# Fitting a nanobody to a helical surface of a CdiI protein

A surface that mixes exposed hydrocarbon with charged groups poses a double problem: a binder must cover the nonpolar side chains while leaving the charges with partners or with water. The target here, a CdiI immunity protein domain-containing protein from Pseudomonas, presented such a surface to a nanobody (VHH). All structures and outcomes were computed, not measured, so experiments might show different effects on binding.

Target sequence: MNKPLTELQQFFGAYFNQDWTEEYSSADEVIDSFLQDSSKDVIISVKKEILELINSYTNESDLQENLLYEQYCYYYYSHQWPSGLLWLSHIMKKFDKYLNTMKF

Starting nanobody: QVQLVESGGGLVQAGGSLRLSCGASGTISRILIMGWYRQASGKQRELVASILITGLALYADSVKGRFTISRDNAKNTVYLQMNSLKPEDTAVYYCKAEIIRDLDLLEYWGQGTQVTVSS

Predicted structure:
């Protein structure tokens, strides 16, 4: 029995797919596109799952493998970020900034 | 509530050293990143150094080899050892902490401590 994809798997798998550089020029553009396409509830769900990745961090190698093989993320963050914790933090900040503009 | 308090700033001659400290107090769970930023008069605030909960330290190019960041996770304190100080290092130095609370990653800033390097 196949499990349904998590919101995080759907975000990373759809937006940071194997060919993402054909559509986007930077990882920040990908994140911005997801934010623009998504409901508040989806963004909050993904944010929670990213925080769970941060909280479960053991070492850089395990995080790299999780992002690629468990979350289907084809962005190689280590070219721009000396630690995946910094990249995940960056995503959280972009989400919070965007969510703050949505408060009504 | 979390509060960051910096100390150790002051006036020093070029070539001298200072050690900055920043203690975090209040209801604190995990501090993911602690760091130091500086703002010279009329300039934008810039990263000087940061250190992850793992001990990984990052430095601005302008301070590599002269400054050393460290943290004491048990005391929720970050330090910046500043050696071989130059007049260009003159700025207000701010402590920053990124803290995991509930389902949020929150940023906290100190009020800043002045560092003045005379030639």
């Amino acid at each position: 029995m196949n499990k349904p994809l998590t919101e995080l798997q759907q975000f990373f798998g759809a937006y940071f797919n194997q060919d993402w550089t054909e559509e986007y020029s930077s990882a920040d553009e990908v994140i911005d596109s997801f934010l623009q396409d998504s409901s508040k509830d989806v963004i909050i769900s993904v944010k929670k799952e990213i925080l769970e990745l941060i909280n479960s961090y053991t070492n850089e190698s395990d995080l790299q493998e999780n992002l690629l093989y468990e979350q289907y993320c084809y962005y190689y963050y280590s070219h721009q970020w000396p630690s995946g914790l910094l990249w995940l933090s960056h995503i959280m900040k972009k989400f919070d900034k965007y969510l703050n503009t949505m408060k009504f | 509530q979390v509060q960051l308090v910096e100390s150790g700033g002051g006036l020093v001659q070029a070539g001298g050293s200072l050690r900055l400290s920043c203690g975090a107090s209040g209801t604190i769970s995990r501090i993911l990143i602690m760091g130091w930023y500086r703002q010279a008069s009329g300039k934008q605030r810039e990263l000087v150094a940061s250190i992850l909960i793992t001990g990984l330290a990052l430095y601005a190019d302008s301070v590599k080899g002269r400054f050393t960041i460290s943290r004491d996770n048990a005391k929720n304190t970050v330090y910046l050892q500043m050696n071989s100080l130059k007049p260009e290092d003159t700025a207000v130095y701010y402590c920053k902490a990124e803290i995991i609370r509930d389902l949020d990653l929150l940023e906290y800033w100190g009020q800043g401590t002045q560092v003045t390097v005379s030639s």

Residues are numbered sequentially along each chain, without an antibody numbering scheme. In the starting model, the binder's CDR1 loop met target Ile54, Asn55 and Leu85, while CDR2 lay against target Tyr57, Pro82, Leu85 and Leu86. CDR3 covered a helical patch around target Leu51 and Met92 and formed salt bridges with target Lys47 and Lys93. Each trial altered the parent, meaning the best design up to that point, and was compared with it. All substitutions were in the binder.

## 1. Positions 30, 52 and 104

With p.Arg30His, p.Leu52Tyr and p.Asp104Val, predicted affinity was far lower. In the parent, binder Arg30 hydrogen-bonded to the backbone of target Asn55, binder Leu52 rested against target Leu85 and Leu86, and binder Asp104 paired with target Lys47. The variant could not be placed reliably, so crowding by tyrosine and loss of the lysine's polar partner were only possible explanations.

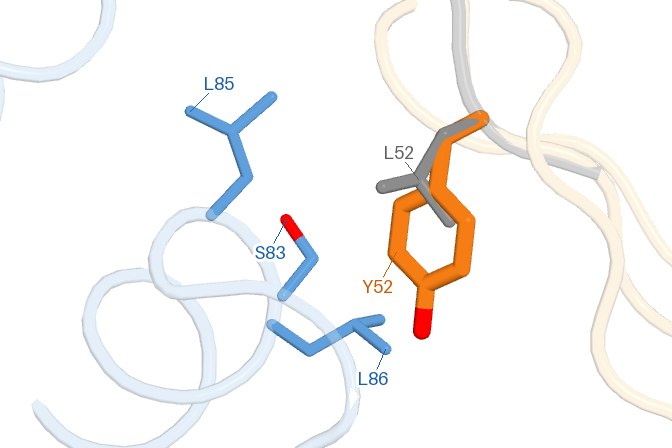
Overlaid on the parent's pose, p.Leu52Tyr is shown near target Ser83, Leu85 and Leu86, with the old side chain gray, the new one orange and target residues blue. Only one of the repeated predictions is pictured each time, with dashes for its possible hydrogen bonds; the text goes by what most predictions agree on, which may be fewer bonds.

## 2. Positions 30 and 100

The substitutions p.Arg30Lys and p.Ile100Arg made the modelled interaction much weaker. No dependable binding geometry emerged. Lysine kept the charge at binder position 30 but shortened its reach. Binder Ile100 had covered target Leu51, and arginine probably suited that nonpolar spot poorly, especially with target lysines nearby.

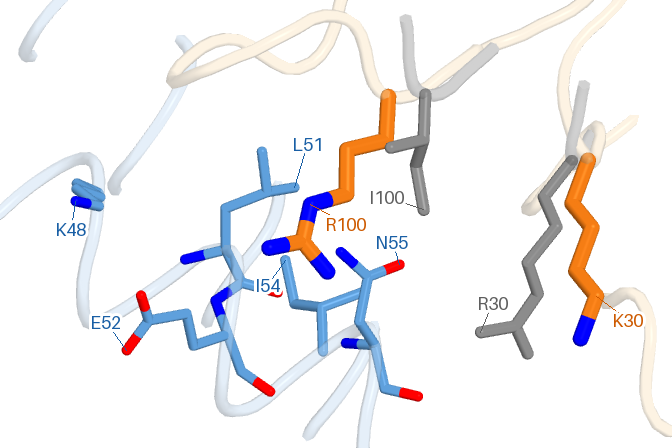
The parent's pose is used to show p.Ile100Arg and p.Arg30Lys beside target Lys48, Leu51 and Asn55.

## 3. Positions 54, 100 and 103

Combining p.Thr54Val, p.Ile100Leu and p.Leu103Ala lowered predicted affinity sharply. The original side chains had touched target Tyr57, Leu51 and Lys48, but the new contacts were uncertain. All the replacements were nonpolar, which suggested that size and shape mattered as well as hydrophobicity.

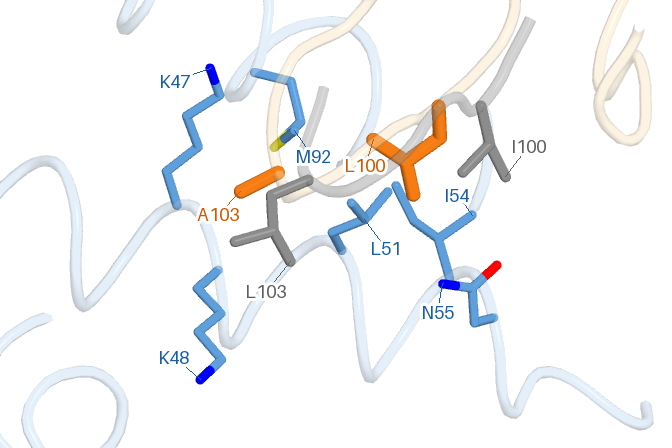
Laid onto the parent's pose, p.Leu103Ala and p.Ile100Leu appear with target Lys47, Lys48, Leu51 and Met92.

## 4. Positions 98 and 103

After p.Glu98Met and p.Leu103Ala, the modelled interaction became far weaker. The complex had no trustworthy arrangement. Methionine could not reproduce the salt bridge from binder Glu98 to target Lys93, and alanine was probably too short to cover target Lys48 and Leu51. Either loss could have contributed.

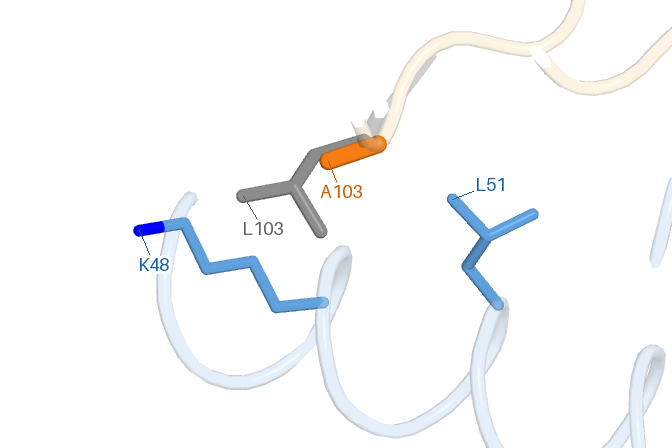
Target Lys48 and Leu51 are drawn beside p.Leu103Ala.

## 5. Positions 32, 52 and 105

A variant carrying p.Leu32Arg, p.Leu52Thr and p.Leu105Phe had lower predicted affinity. Binder Phe105 added target Leu51 and Lys93 to that position's contacts, and binder Thr52 still met target Leu85 and Leu86. However, binder position 32 lost target Ile54, and binder Arg30 and Thr54 lost their contacts with target Asn55 and Tyr57. New contacts elsewhere suggested a shifted interface whose gains did not repay its losses.

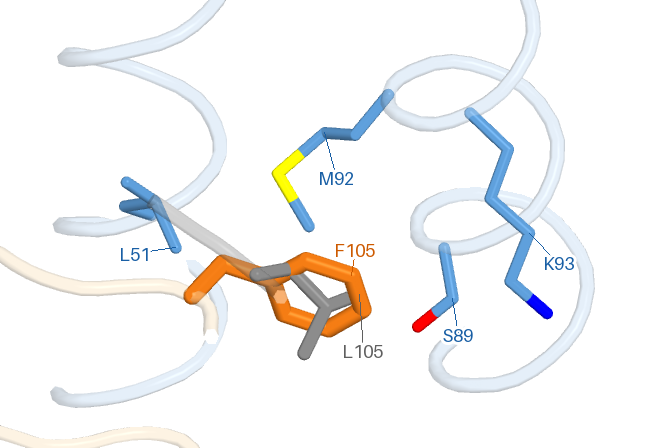
The view shows p.Leu105Phe among target Leu51, Ser89, Met92 and Lys93.

## 6. Positions 32 and 54

Together, p.Leu32Phe and p.Thr54Glu weakened the modelled interaction. The phenylalanine kept target Ile54 but exchanged target Leu85 for Asn55. The glutamate gained a hydrogen bond to target Tyr57 while approaching target Glu60, so repulsion between carboxylates may have offset the new bond.

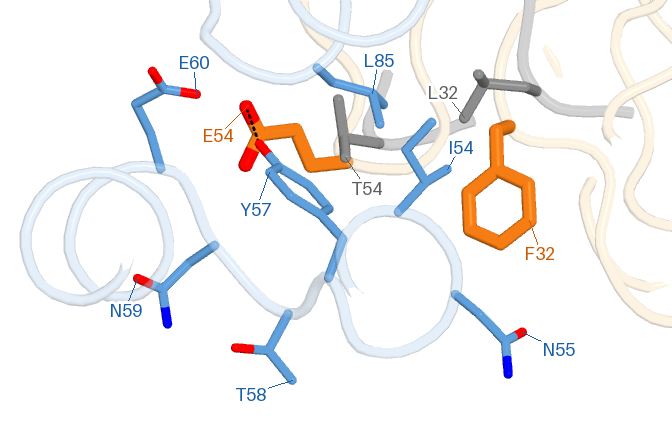
Both p.Leu32Phe and p.Thr54Glu are shown with target Ile54, Asn55, Tyr57 and Glu60.

## 7. Positions 30, 104 and 105

With p.Arg30Gln, p.Asp104Ser and p.Leu105Ile, predicted affinity was higher, and all three passed into the new parent. Binder Ser104 replaced the salt bridge to target Lys47 with hydrogen bonds to both target Lys47 and Asp96. A hydroxyl can accept and donate hydrogen bonds, so it plausibly suited these opposite charges better than a carboxylate did.

The backbone of binder Leu103 also gained a hydrogen bond to target Lys47, while binder Ile105 retained target Ser89 and Met92. Binder Gln30 merely grazed target Asn55, so the former hydrogen bond there was dispensable in this combination.

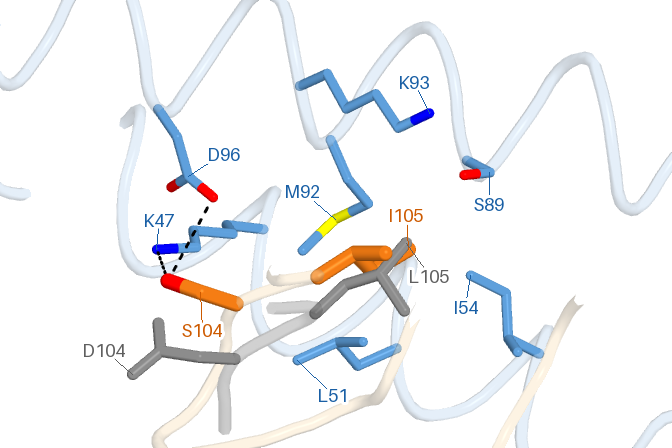
Target Lys47, Ser89, Met92 and Asp96 accompany p.Leu105Ile and p.Asp104Ser.

## 8. Positions 32, 56 and 100

The set p.Leu32Ile, p.Leu56Tyr and p.Ile100Asp gave much lower predicted affinity. Its position on the target remained unresolved. Binder Leu32 had contacted target Ile54, whereas binder Leu56 had only skimmed target Pro82 and Ser83. Aspartate facing target Leu51 was a plausible liability, since burying an unpaired charge is costly.

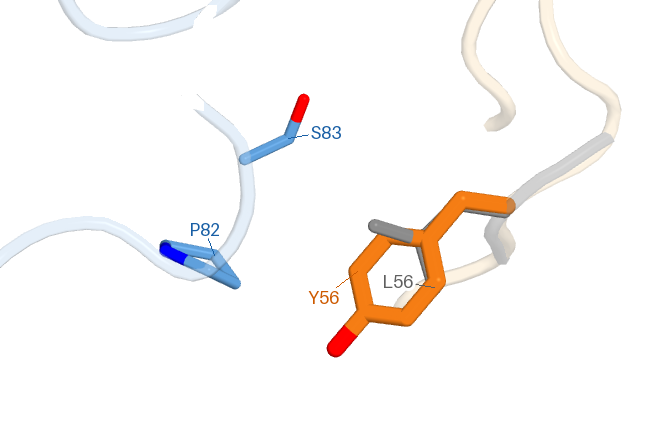
Superimposed on the parent's pose, p.Leu56Tyr appears near target Pro82 and Ser83.

## 9. Positions 52, 58 and 103

Introducing p.Leu52Pro, p.Leu58Met and p.Leu103Ser greatly weakened the modelled interaction. These binder leucines had lain against target Leu86, Pro82 and Lys48, respectively. Proline may have distorted CDR2 and serine offered less nonpolar surface, but no reliable structure was available to check either idea.

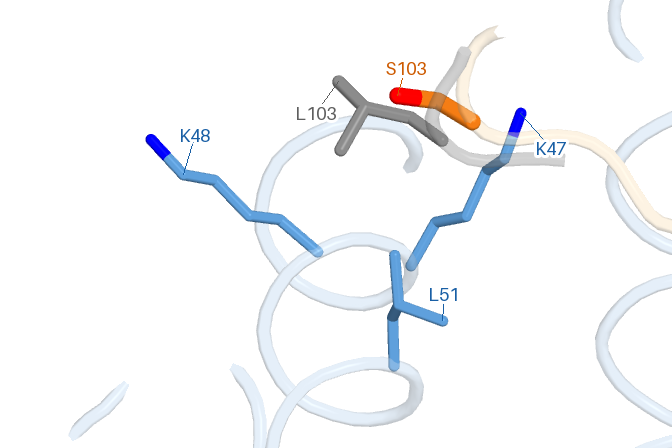
The close-up places p.Leu103Ser beside target Lys47, Lys48 and Leu51.

## 10. Positions 30, 54 and 104

For p.Gln30Arg, p.Thr54Gln and p.Ser104Glu, predicted affinity fell steeply. The restored arginine hydrogen-bonded to target Asn55 again. However, the glutamine lost contact with target Tyr57, and the glutamate gave up serine's hydrogen bonds to target Lys47 and Asp96. Those losses apparently outweighed the recovery in CDR1.

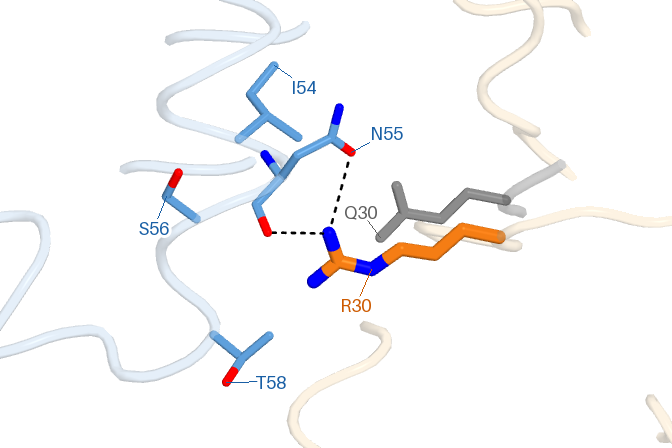
Target Ile54, Asn55, Ser56 and Thr58 are shown with p.Gln30Arg.

## 11. Positions 103 and 107

The substitutions p.Leu103Ile and p.Glu107Asp made the modelled interaction much stronger, and both were carried forward. Binder Ile103 kept the backbone hydrogen bond to target Lys47 and now nestled against that lysine as well as target Lys48. Lysine has a hydrocarbon stem beneath its charge, which isoleucine's branching may have fitted more closely.

Binder Asp107 preserved the salt bridge to target Lys93 with a shorter side chain, perhaps giving up less freedom on binding. The two contributions could not be separated.

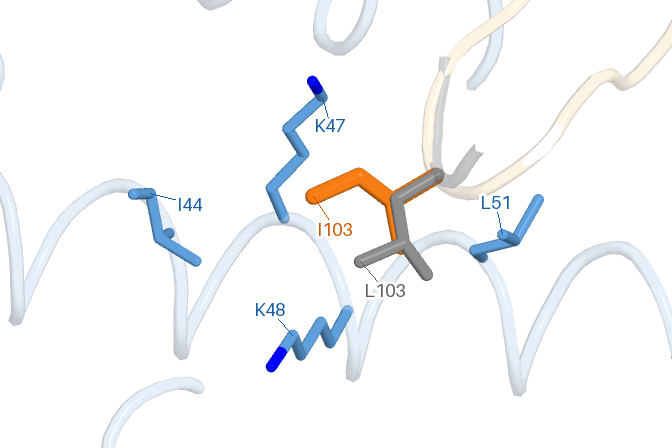
The view shows p.Leu103Ile alongside target Ile44, Lys47, Lys48 and Leu51.

## 12. Positions 32 and 103

Pairing p.Leu32Trp with p.Ile103Gln left predicted affinity far lower. The tryptophan reached beyond target Ile54 to Leu85 and Ser89, but neighboring binder Ile33 lost target Leu86. The glutamine kept the backbone hydrogen bond while its packing moved from target Lys47 to Leu51. Bulk in CDR1 and polarity in CDR3 may both have impaired the fit.

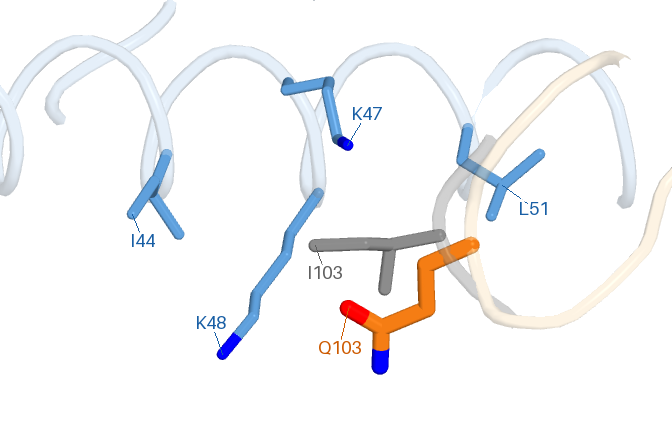
Target Ile44, Lys47, Lys48 and Leu51 frame p.Ile103Gln.

## 13. Positions 32 and 56

With p.Leu32Met and p.Leu56Lys, the modelled interaction was much weaker. The methionine added contact with target Ser89, and the lysine hydrogen-bonded to the backbone of target Pro82. Binder Thr54 moved from target Tyr57 to Thr58, but the contacts did not clearly explain so large a decline.

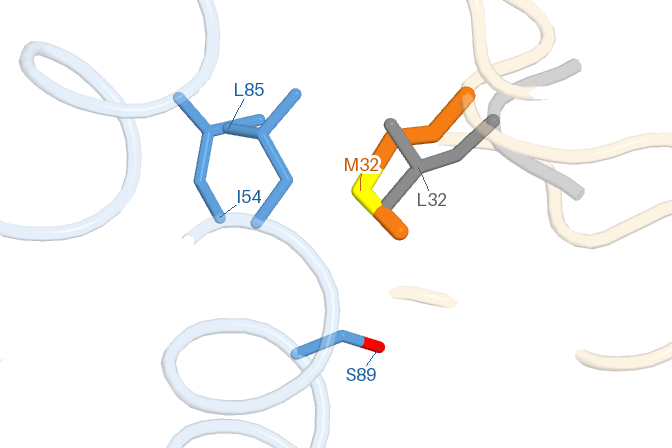
The close-up shows p.Leu32Met with target Ile54, Leu85 and Ser89.

## 14. Positions 104 and 107

Following p.Ser104His and p.Asp107Gln, predicted affinity dropped far below the parent's. The variant's contacts could not be assigned with confidence. Neutral glutamine could not keep the salt bridge to target Lys93, and histidine may have been too large to take serine's place between target Lys47 and Asp96.

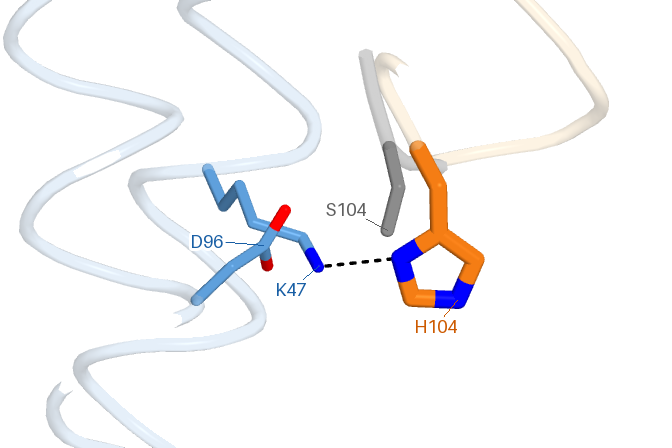
Target Lys47 and Asp96 are drawn with p.Ser104His.

## 15. Positions 52 and 103

The pair p.Leu52Val and p.Ile103Ser produced a weaker modelled interaction. The valine still touched target Leu85 and Leu86. The serine retained the backbone hydrogen bond to target Lys47 but lost the packing against target Lys47 and Lys48, suggesting that isoleucine's side chain had contributed in its own right.

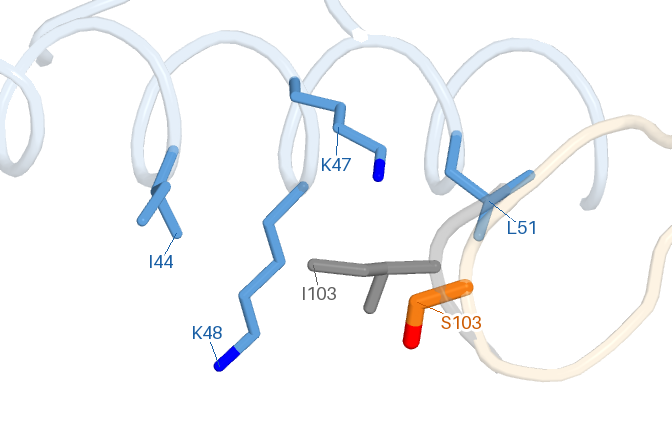
The view places p.Ile103Ser near target Ile44, Lys47, Lys48 and Leu51.

## 16. Positions 103 and 107

A design bearing p.Ile103Trp and p.Asp107Tyr had far lower predicted affinity. No convincing complex was obtained. Tryptophan may have overfilled the space beside target Lys47 and Lys48, while tyrosine removed a negative partner for target Lys93.

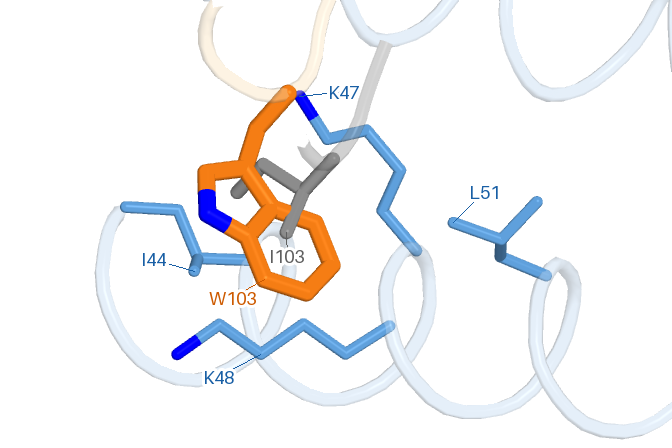
Target Ile44, Lys47, Lys48 and Leu51 appear beside p.Ile103Trp.

## 17. Positions 33, 52 and 54

Combining p.Ile33Leu, p.Leu52Ile and p.Thr54Phe left predicted affinity essentially unchanged, and the parent was retained. Binder Phe54 spread from target Tyr57 across Thr58, Asn59, Glu60, Leu63 and Leu85. Meanwhile, binder Leu33 only brushed target Leu86, binder Ile52 lacked the contact with target Leu85, and binder Ile103 lost its packing against target Lys47. Gains and losses may have cancelled.

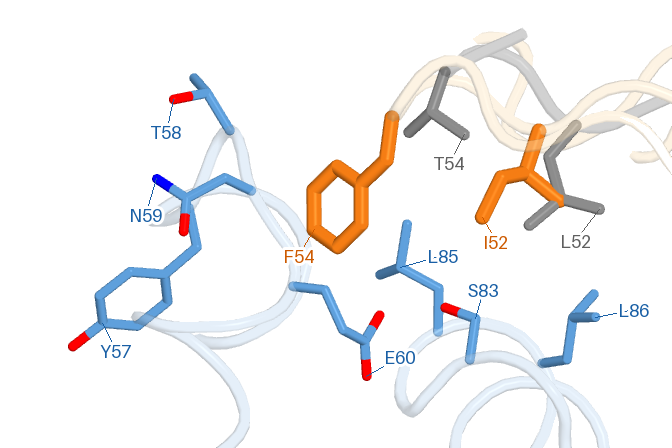
Both p.Thr54Phe and p.Leu52Ile are drawn with target Tyr57, Glu60, Leu85 and Leu86.

## 18. Positions 32 and 104

Together, p.Leu32Phe and p.Ser104Phe made the modelled interaction far weaker. As with tryptophan in trial 12, binder Phe32 gained target Leu85 and Ser89 while binder Ile33 lost target Leu86. Binder Phe104 had no hydroxyl to bond with target Lys47 and Asp96 and scarcely met them, which was probably costly.

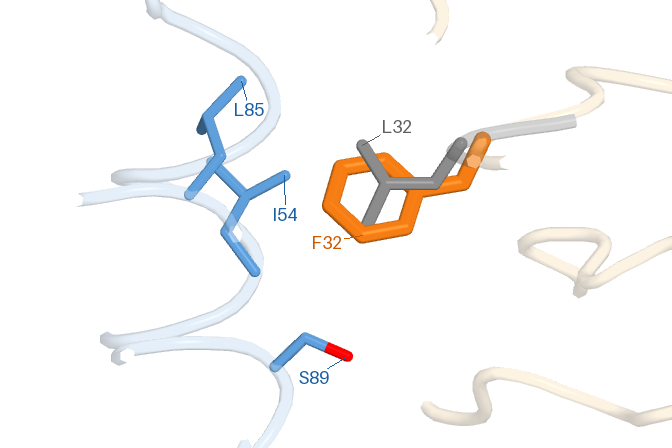
The close-up shows p.Leu32Phe with target Ile54, Leu85 and Ser89.

## The resulting design and the demands of the site

The best design came from trial 11 and carried p.Arg30Gln, p.Leu103Ile, p.Asp104Ser, p.Leu105Ile and p.Glu107Asp. Its interface was modelled with confidence, and its predicted affinity was far higher than that of the starting nanobody.

Final nanobody: QVQLVESGGGLVQAGGSLRLSCGASGTISQILIMGWYRQASGKQRELVASILITGLALYADSVKGRFTISRDNAKNTVYLQMNSLKPEDTAVYYCKAEIIRDISILDYWGQGTQVTVSS

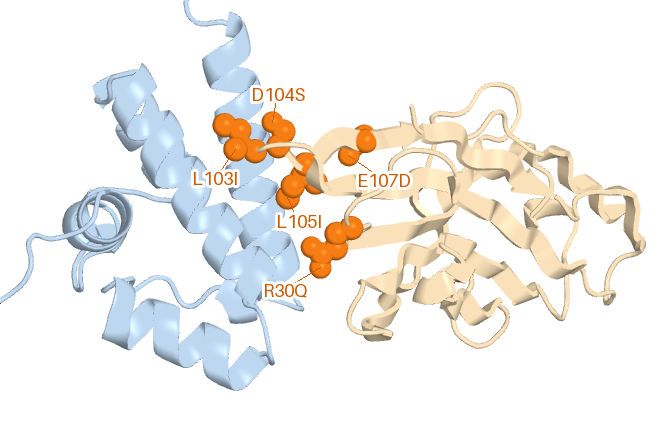
The whole final complex is shown with the target pale blue, the binder pale orange and side chains that differ from the start as orange spheres.

The predictions favored branched aliphatic side chains over the target's helices. In CDR3, binder Ile100 covered target Leu51, binder Ile103 met target Lys47 and Lys48, and binder Ile105 met target Ser89 and Met92. Binder Leu32, Ile33 and Leu52 extended this cover to target Ile54, Leu85 and Leu86. In the adjoining loops, target Pro82 was met by binder Leu58 and target Tyr57 by binder Thr54, where phenylalanine was tolerated in one combination.

For the charged residues, the predictions favored a small hydroxyl at binder position 104, bridging target Lys47 and Asp96, and acids at binder positions 98 and 107, facing target Lys93. Binder Lys96 remained close to that like charge and was never varied.

Disfavored designs included those with a charge at binder position 100, a tiny, polar or bulky residue at 103, a large residue at 104, no acid at 98 or 107, or any tested replacement of Leu32. Because substitutions always came in groups, these preferences remained inferences. Overall, the predictions favored close aliphatic fit and well-placed polar partners over simply adding contacts.